# Reading a Basic Surface: Designing a Helical Binder for SRP19

## The chemical problem at this site

How does a small protein hold on to a surface that is mostly positive charge, broken by a few greasy and aromatic patches? The target is the signal recognition particle 19 kDa protein (SRP19) from Methanomicrobiaceae, a protein that helps assemble an RNA-containing particle.

The target chain: MKKELVIYPCYFDQKLKRSEGRRVPKDLAVQSPDLNLIVSAVKKAGLNPVVEEKSHPAFWLEKKGRVRVKYLGPKEELLKKIAAGIGAK

The binder is a 67-residue minibinder whose second and third helices, with the loop before helix 2, do most of the touching.

The starting binder: MSKARMDRLYKKFLNMVIAGVKQGRDSDVVMDEIMESLTDPDEKMALALLYNPIYDEAEEFERRMNQ

In silico complex, binder last:
Amino acid sequence: MKKELVIYPCYFDQKLKRSEGRRVPKDLAVQSPDLNLIVSAVKKAGLNPVVEEKSHPAFWLEKKGRVRVKYLGPKEELLKKIAAGIGAK
Amino acid sequence: MSKARMDRLYKKFLNMVIAGVKQGRDSDVVMDEIMESLTDPDEKMALALLYNPIYDEAEEFERRMNQ
């Protein structure tokens, strides 16, 4: 069953501890993730992202936004795919 | 805010998030809805501070539920 997922940029930030909001392993995380990179990676995974301006409550002053997407599989799996796609050349 | 108050809010919010996860909903979506429903600025601040611990526990619950 597909469900709507919300994805925040902090999930991919290599400078953050997991307790601070990182959600992928540090060796998969990136420096200074931004929303446009996440959108591009989600599209490369064959999905349809929706950009929203609402920010993660722990980082609301940074106004980094979020992506909403429907995905059929486990969220952790998608986050790792997105992390790999952010670094694509 | 007191430790006791924060502990009560943690349990309250976590129970709400777990209820949503049992229905197949995303933890972040459920927490967004909880935040939208709050009117007390102290509770909004508490949810923001507790966000990551609640997320981690709710995701662990989901992993066990799906095993």
């Amino acid at each position: 069953m597909k469900k709507e997922l919300v994805i925040y940029p902090c999930y991919f930030d290599q400078k953050l501890k997991r307790s601070e909001g990182r959600r992928v392993p540090k060796d998969l995380a990136v420096q200074s993730p931004d929303l446009n990179l996440i959108v591009s990676a989600v599209k490369k995974a064959g999905l349809n992202p929706v950009v929203e301006e609402k920010s993660h409550p722990a980082f609301w002053l940074e106004k980094k936004g979020r992506v909403r997407v429907k995905y059929l599989g486990p969220k952790e799996e998608l986050l790792k795919k997105i992390a790999a796609g952010i670094g694509a050349k | 805010m007191s430790k006791a108050r924060m502990d009560r809010l943690y349990k309250k919010f976590l129970n709400m998030v777990i209820a949503g996860v049992k229905q197949g909903r995303d933890s972040d979506v459920v927490m967004d809805e909880i935040m939208e429903s709050l009117t007390d600025p102290d509770e909004k601040m508490a949810l923001a501070l507790l966000y990551n611990p609640i997320y981690d526990e709710a995701e662990e619950f989901e992993r066990r539920m799906n095993q």

On the target, K3, R18, R22, R23, K54, R66 and K75 supply positive charge, and E76 is a negative exception among them. V6 and L5 form a small nonpolar strand surface, while H56, P57, A58, F59 and W60 form a loop with aromatic character. A binder has to pair with the charges and also fill the less polar ground between them. The structures here are models, and every verdict on binding is a prediction computed from a modelled interface, not a measurement.

Each mutant below changes the best design so far, which at first is the starting binder. Each question can be tried before its answer is read.

## Helix 2 and helix 3 over the H56–P57 loop

Q: Helix 2 carries an acid at E36, and helix 3 carries an aromatic at Y51. What does the mutant E36M + Y51S do?

A: It is predicted to diminish binding greatly, so the best design so far stays as it is. In that design, binder E36 forms a salt bridge with target K54, and Y51 packs against target H56 and P57. The model finds no dependable placement for the mutant, so its new contacts cannot be read. A likely reason is that methionine has no charge to offer K54, though the two edits are not separated.

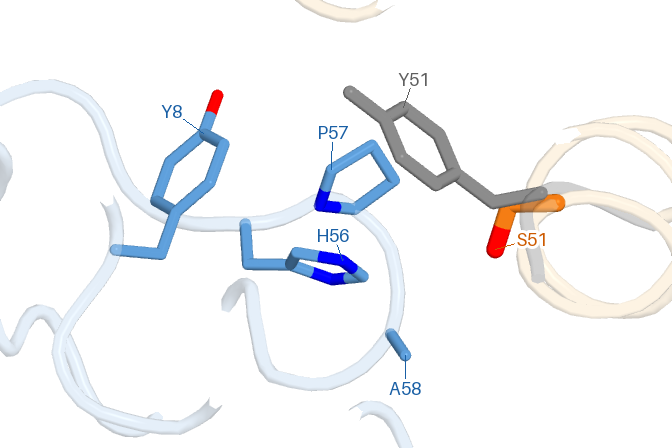
Close-up of Y51S, with the old side chain in gray, the new one in orange, and target residues Y8, H56, P57 and A58 in blue. These views use one predicted model apiece and draw its polar contacts as dashes; the description keeps to bonds found in a majority of the models.

Q: D28 sits near the start of helix 2 and R63 near the far end of helix 3. What follows from D28G + R63V, which removes both charges?

A: By the score this mutant is far inferior, and it is not carried forward. Before the edits, binder D28 packs against target V6 and Y8, hydrogen-bonds to Y11 and forms a salt bridge with K75, while R63 pairs with target E76. Afterwards the modelled pose is too uncertain to interpret. Glycine and valine cannot form salt bridges, which plausibly contributes, but the share of each edit is unknown.

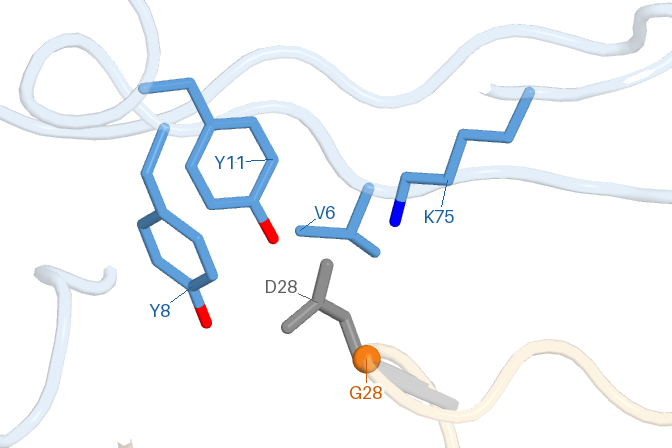
Close-up of D28G, with target residues V6, Y8, Y11 and K75.

Q: Can larger side chains reach further? V29L lengthens a nonpolar residue in helix 2, and N52H puts a ring in the middle of helix 3.

A: Binding is predicted to diminish, plainly though not drastically, and the earlier design is kept. V29 packs on target V6, and L29 touches both E4 and V6. N52 hydrogen-bonds to R23 and to the backbone of S19 and E20. H52 keeps the links to R23 and the E20 backbone and spreads over S19, E20, G21, H56 and A58. Binder D26 loses its packing on K75. The contact list mostly grows, so it does not explain the poorer result.

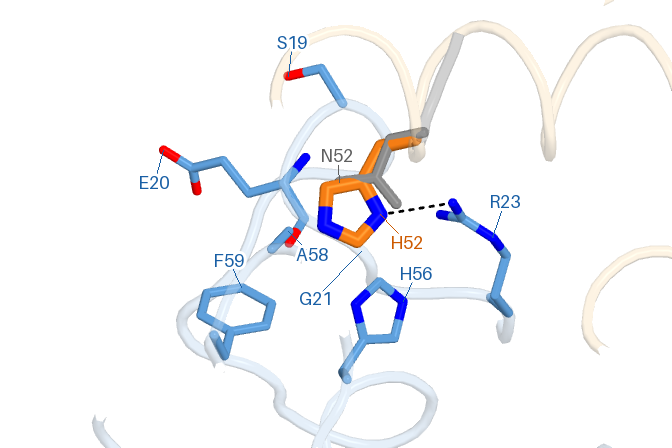
Close-up of N52H, with target residues S19, E20, G21, R23, H56, A58 and F59.

Q: Two tyrosines now enter helix 3: A48Y near the aromatic loop and E62Y toward the chain's end. Is more aromatic surface useful here?

A: The mutant is far inferior by the score, and the best design so far does not change. A48 packs lightly on target P57. Y48 packs on P57, A58 and W60 and hydrogen-bonds to the P57 backbone. E62 had a salt bridge with target K3, while Y62 makes only slight contact there. Elsewhere, binder Y55 stops packing on Y11. One reasonable inference is that losing the negative charge facing K3 costs more than the new aromatic contact returns.

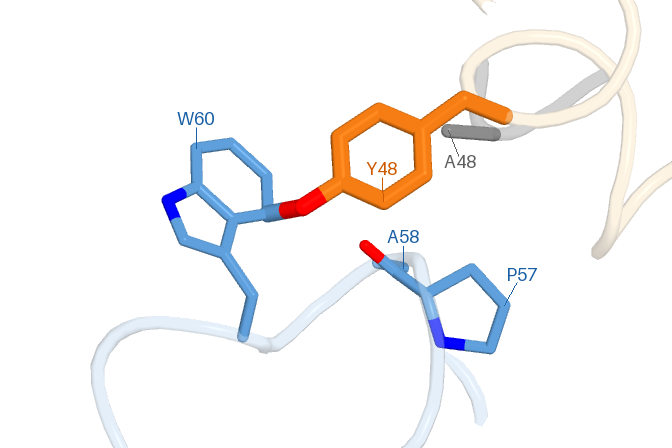
Close-up of A48Y, with target residues P57, A58 and W60.

Q: What if a charge replaces the nonpolar residue in helix 2 while the helix 3 aromatic grows, as in V29D + Y51W?

A: Predicted binding drops severely, and the mutant is set aside. The original V29 packs on target V6, and the original Y51 packs on H56 and P57. With both changed, the model gives no trustworthy arrangement from which to read contacts. Aspartate is a poor match for nonpolar V6, which may be part of the trouble; the effect of tryptophan cannot be isolated.

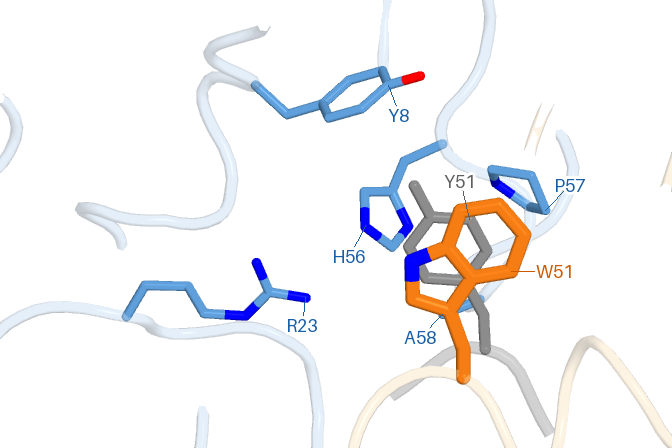
Close-up of Y51W, with target residues Y8, R23, H56, P57 and A58.

## The R23 corner and its neighbours

Q: Y51N trades an aromatic for a small polar side chain, and D56E lengthens an acid one turn or so further along helix 3. Does the pair shift the balance?

A: Hardly at all: the mutant scores about level with its parent, so the parent is retained. Y51 gives up its packing on target H56 and P57, and N51 hydrogen-bonds to R23 instead. D56 had a salt bridge with R23, whereas E56 only grazes R18. Binder D28 gains a salt bridge with R23 but no longer packs on V6 and Y8, and D32 exchanges its salt bridge with K54 for a hydrogen bond to Y8. Gains and losses of polar contact may roughly cancel.

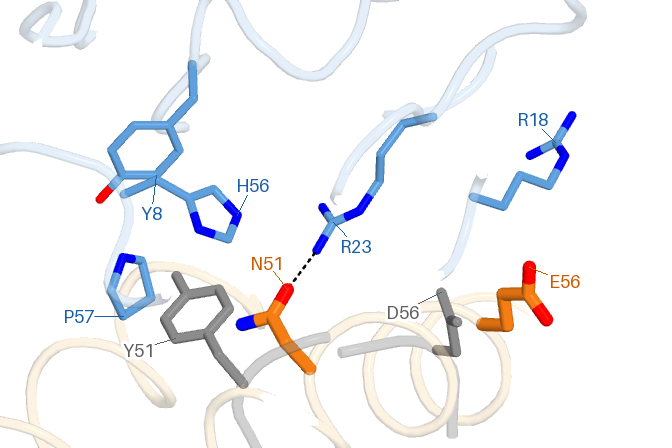
Close-up of Y51N and D56E, with target residues Y8, R18, R23, H56 and P57.

Q: In A48E + Y55A, an acid replaces a small residue and a small residue replaces an aromatic, both on helix 3. Which way does binding go?

A: Down, by a plain margin in the prediction, and the edits are not kept. A48 packs on target P57, but E48 touches P57, A58 and W60 only faintly. Y55 packs on Y11 and R23, and A55 retains little more than a brush with R23. Binder D28 gains a salt bridge with R23, while N52 and D56 lose their links to that arginine. The loss of tyrosine's large surface is a probable factor, though the pair was tried together.

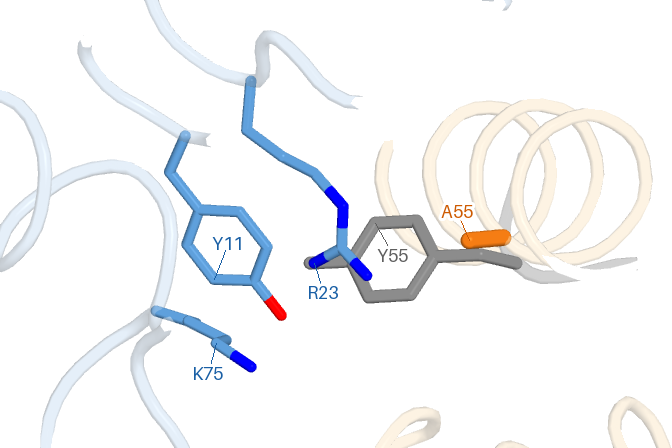
Close-up of Y55A, with target residues Y11, R23 and K75.

Q: Y51R brings positive charge to helix 3, and N52G strips the next side chain away. Can the surface accept both?

A: This mutant is much inferior by the score and leaves the best design so far in place. The parent's Y51 packs on target H56 and P57, and its N52 hydrogen-bonds to R23 and to the backbone of S19 and E20. The mutant's position is not reliably predicted, so nothing firm can be said about R51's contacts. Glycine has no side chain to replace the asparagine's hydrogen bonds, a plausible cause that still leaves arginine unjudged.

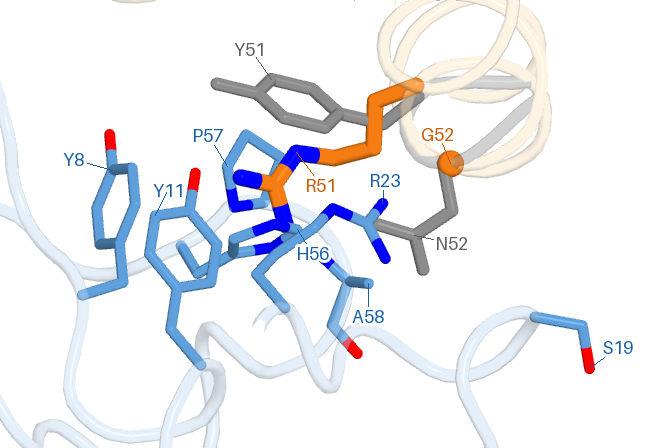
Close-up of Y51R and N52G, with the mutant laid onto the earlier design's pose and target residues Y8, Y11, S19, R23, H56, P57 and A58.

## The loop before helix 2 and its acids

Q: D26 lies in the loop and D32 in helix 2. What happens when D26H + D32Y replaces both acids with ring-bearing side chains?

A: Binding is predicted to fall steeply, and the parent remains the reference. D26 packs on target L5 and K75, hydrogen-bonds to the V6 backbone and forms a salt bridge with K75; H26 keeps only the L5 packing. D32 forms salt bridges with K54 and R66, and Y32 replaces them with packing on K54, P57 and R66. Binder E59 newly pairs with K75, but D28 loses its contacts with Y8 and Y11. Swapping acids for side chains without negative charge probably suits this basic ground poorly.

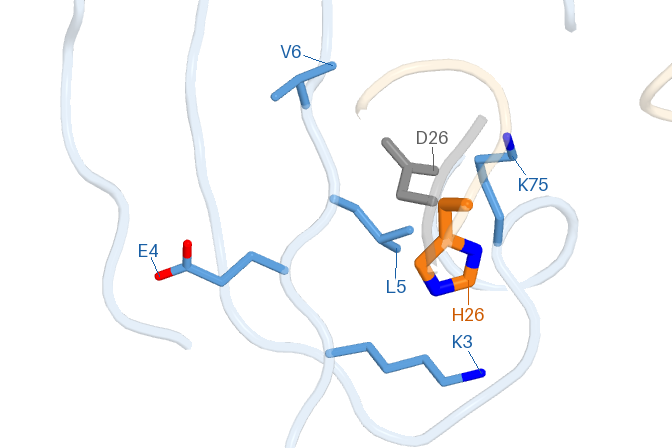
Close-up of D26H, with target residues K3, E4, L5, V6 and K75.

Q: Suppose the loop keeps its charge. Is D26E, one carbon longer, a safe exchange when paired with A48Q on helix 3?

A: No, the prediction is again a large loss, and the mutant is dropped. E26 still packs on target L5 and K75 and still forms the salt bridge with K75, but the hydrogen bond to the V6 backbone is gone. Q48 packs on P57 as A48 did, and binder Y55 no longer packs on Y11. The longer acid may fit the loop less well, yet such modest contact changes do not fully explain so large a drop.

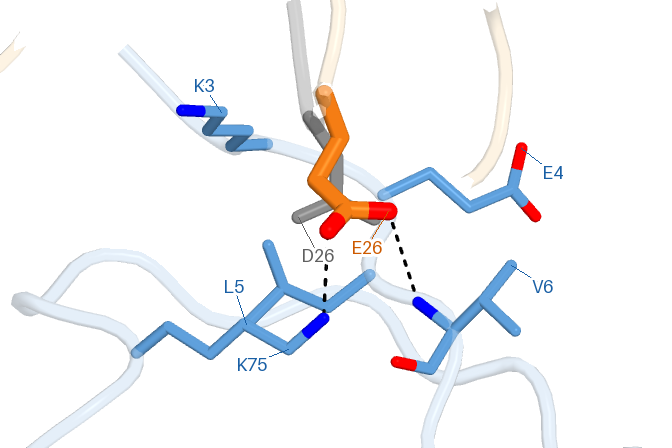
Close-up of D26E, with target residues K3, E4, L5, V6 and K75.

## Along helix 3, from position 48 to 56

Q: A48Y returns, now beside D56Q, which keeps a polar side chain but removes its charge. What does this combination do?

A: It is far inferior by the score, and the best design so far stands. Y48 packs on target P57 and A58 and hydrogen-bonds to the A58 backbone, more than A48 achieved with P57 alone. D56 had a salt bridge with R23; Q56 has no lasting contact with the target. Binder D28 and Y55 gain links to R23, while N52 loses its own. The missing charge at 56 is a reasonable suspect, but bulky Y48 may share the blame.

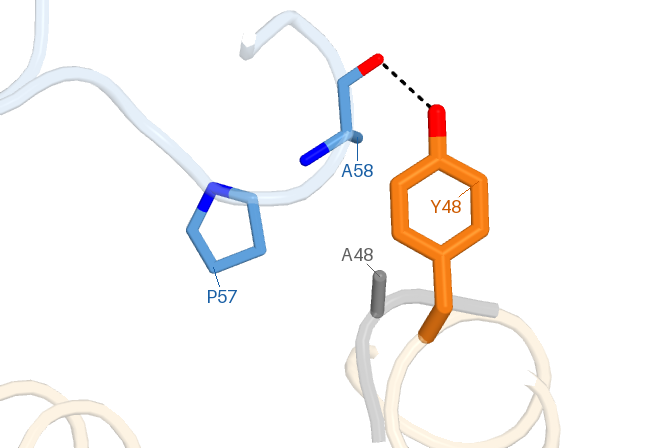
Close-up of A48Y, with target residues P57 and A58.

Q: Y51R also returns, this time with A48S, a small polar replacement one turn earlier. Does the different partner matter?

A: This mutant is predicted to boost binding, by a plain margin, and it becomes the best design so far. The contacts make that surprising. S48 makes only slight contact with target S19 where A48 packed on P57, and R51 gives up Y51's packing on H56 and P57 to sit near R23, a like charge. In return, binder D28 forms a salt bridge with R23, D32 hydrogen-bonds to Y8, and the backbone of R25 hydrogen-bonds to K3. These polar gains may help, but they do not settle why the mutant wins or which edit matters.

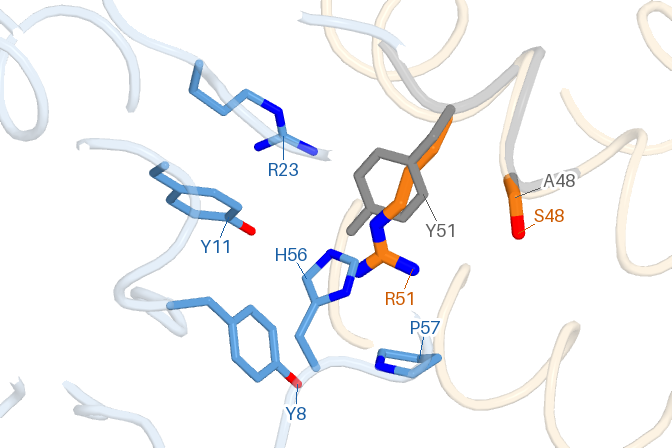
Close-up of Y51R and A48S, with the old binder laid onto the new pose and target residues Y8, Y11, R23, H56 and P57.

Q: On this new parent, Y55E turns an aromatic into an acid and D56Q neutralises the acid beside it. Does moving the charge by one position work?

A: It is predicted to weaken binding greatly, so the A48S + Y51R design is kept. There, Y55 packs on target R23 and K75 and hydrogen-bonds to E76, while D56 forms a salt bridge with R18. The mutant has no pose firm enough to show what replaces them. An acid at 55 would bring negative charge toward E76, a likely source of repulsion, though D56Q came with it.

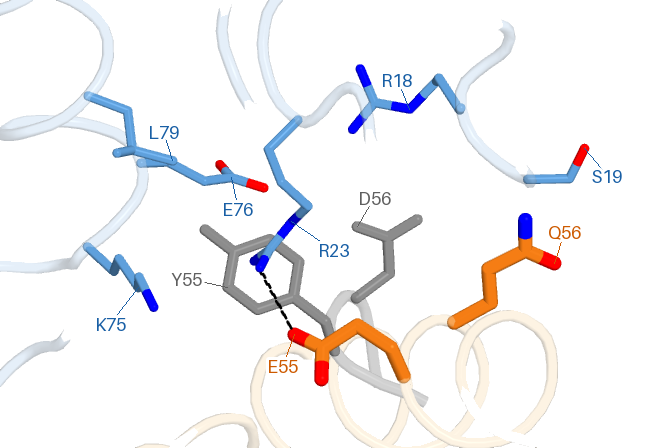
Close-up of Y55E and D56Q, with target residues R18, S19, R23, K75, E76 and L79.

Q: N52Q and D56E each add length while keeping the chemical character. What do these two conservative edits do together?

A: The mutant is superior by the score, a clear step up, and now serves as the best design so far. N52 packed on target R23, hydrogen-bonded to it and reached the backbone of R18 and R22. Q52 keeps the R23 hydrogen bond and packs on R18. E56 makes no settled contact, so D56's salt bridge with R18 is lost. Meanwhile binder M45 packs on F59, S48 on W60 and R51 on P57. That added contact with the aromatic loop may outweigh the lost polar links, but the edits cannot be credited separately.

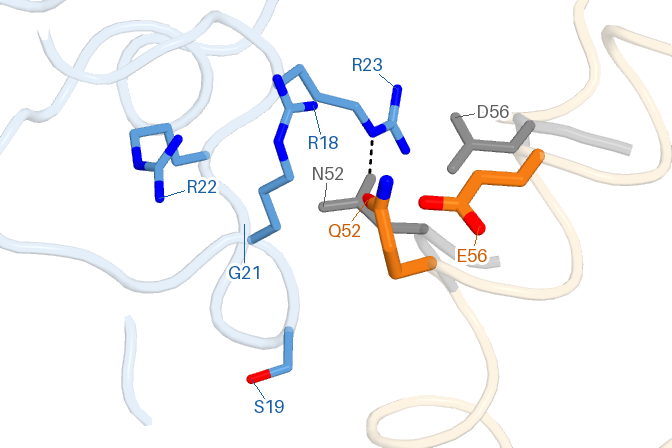
Close-up of N52Q and D56E, with target residues R18, S19, G21, R22 and R23.

## Where the two helices meet the target together

Q: D32L makes helix 2 greasier, and Y55S makes helix 3 smaller. Can the interface absorb both?

A: Predicted binding is sharply diminished, and the edits are rejected. D32 hydrogen-bonds to target Y8, packs on P57 and pairs with R66; L32 packs on V6, H56 and R66 with no salt bridge. Y55 packs on R23 and E76 and hydrogen-bonds to E76, but S55 scarcely meets R23. The whole binder shifts, and E36, M45 and S48 lose their contacts with K54, F59 and W60. Losing the acid opposite R66 is a plausible contributor.

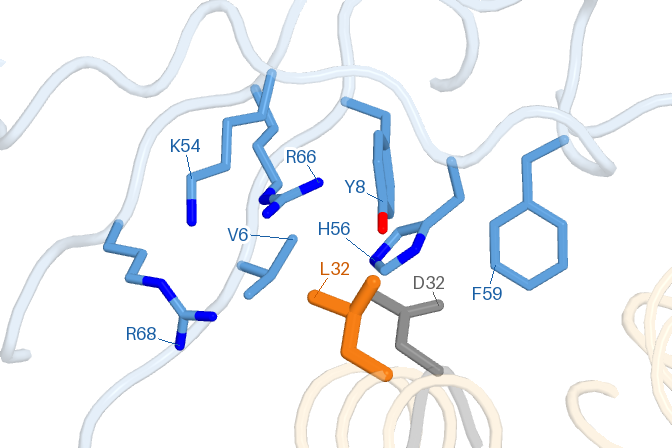
Close-up of D32L, with target residues V6, Y8, K54, H56, F59, R66 and R68.

Q: M35L exchanges one nonpolar side chain for another in helix 2, and R51S shortens helix 3's arginine. How much depends on these two?

A: A great deal, on this prediction: the mutant is far inferior, and its parent is retained. M35 packs on target P57. R51 packs on H56 and P57 and hydrogen-bonds to H56, despite lying near like-charged R23. The mutant cannot be placed with confidence. Serine is too short to offer arginine's reach, which may matter, but the effect of leucine remains unresolved.

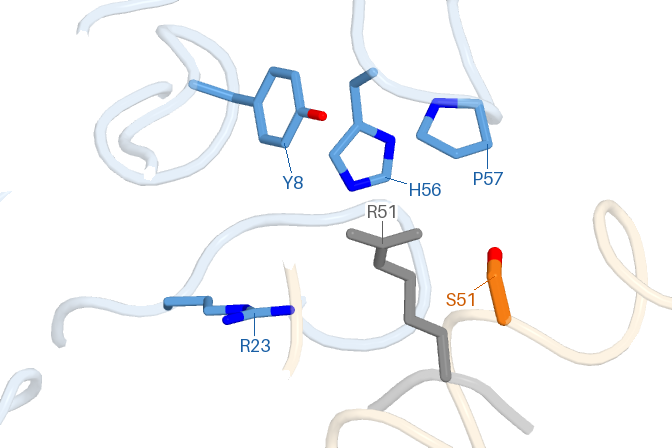
Close-up of R51S, with target residues Y8, R23, H56 and P57.

Q: Q52D + Y55E puts two acids on helix 3, facing an arginine-rich corner. Does the added negative charge pay?

A: It does not: binding is predicted to diminish strongly, and the parent holds its place. The expected pairs do form, D52 with target R18 and E55 with R23. However, the Q52 hydrogen bond to R23 disappears, Y55's packing and hydrogen bond with E76 vanish, and R51 loses its hydrogen bond to H56. Since E55 and E76 are both negative, repulsion may offset some of the gain from the new salt bridges.

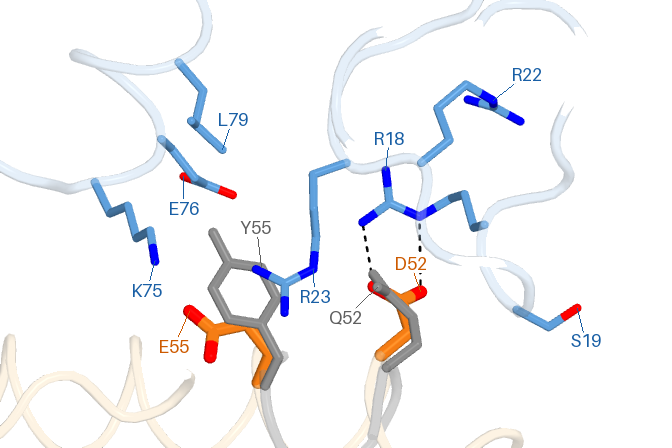
Close-up of Q52D and Y55E, with target residues R18, S19, R22, R23, K75, E76 and L79.

## What this target wants from a binder

The overall best is the starting binder with A48S + Y51R + N52Q + D56E, and it is predicted to be far superior to the start.

The best design: MSKARMDRLYKKFLNMVIAGVKQGRDSDVVMDEIMESLTDPDEKMALSLLRQPIYEEAEEFERRMNQ

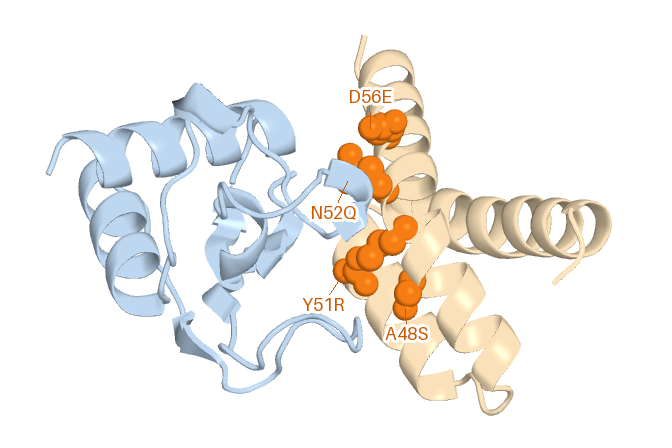
The whole complex, with the target in pale blue, the binder in pale orange, and the side chains that differ from the start shown as orange spheres.

The predictions favor acids where the binder faces the target's positive charges. In the best design, D26 and D28 pair with K75, D28 also with R23, D32 with R66, E36 with K54, and E62 with K3. Every mutant that changes one of these acids is predicted to be far worse, even D26E, which keeps the charge. Each had a partner edit, so the safest lesson is to keep these residues as they are, not to rank them.

Between the charges, nonpolar side chains suit the less polar ground: V29 on V6, M35 on P57 and M45 on F59. V29L does worse and V29D far worse, both in company. At 48, the predictions favor a small residue. Serine appears in the winning line, while tyrosine, glutamine and glutamate all appear in losing mutants.

Position 51 depends on context. Arginine fails beside N52G but succeeds beside A48S, asparagine is neutral beside D56E, and serine and tryptophan occur only in far weaker mutants. At 52, an uncharged side chain long enough to reach R23 looks best: glutamine is in the winning line, while glycine, histidine and aspartate are in losing ones. At 55, tyrosine is worth protecting, since alanine, serine and glutamate all accompany losses. At 56, an acid is favored over glutamine, although E56 has no steady contact to explain why.

The main things to avoid are removing acids that face basic residues, placing an acid near E76, and assuming that more contacts mean better binding. Y48 and H52 both touch more of the target, yet their mutants are predicted to bind less well.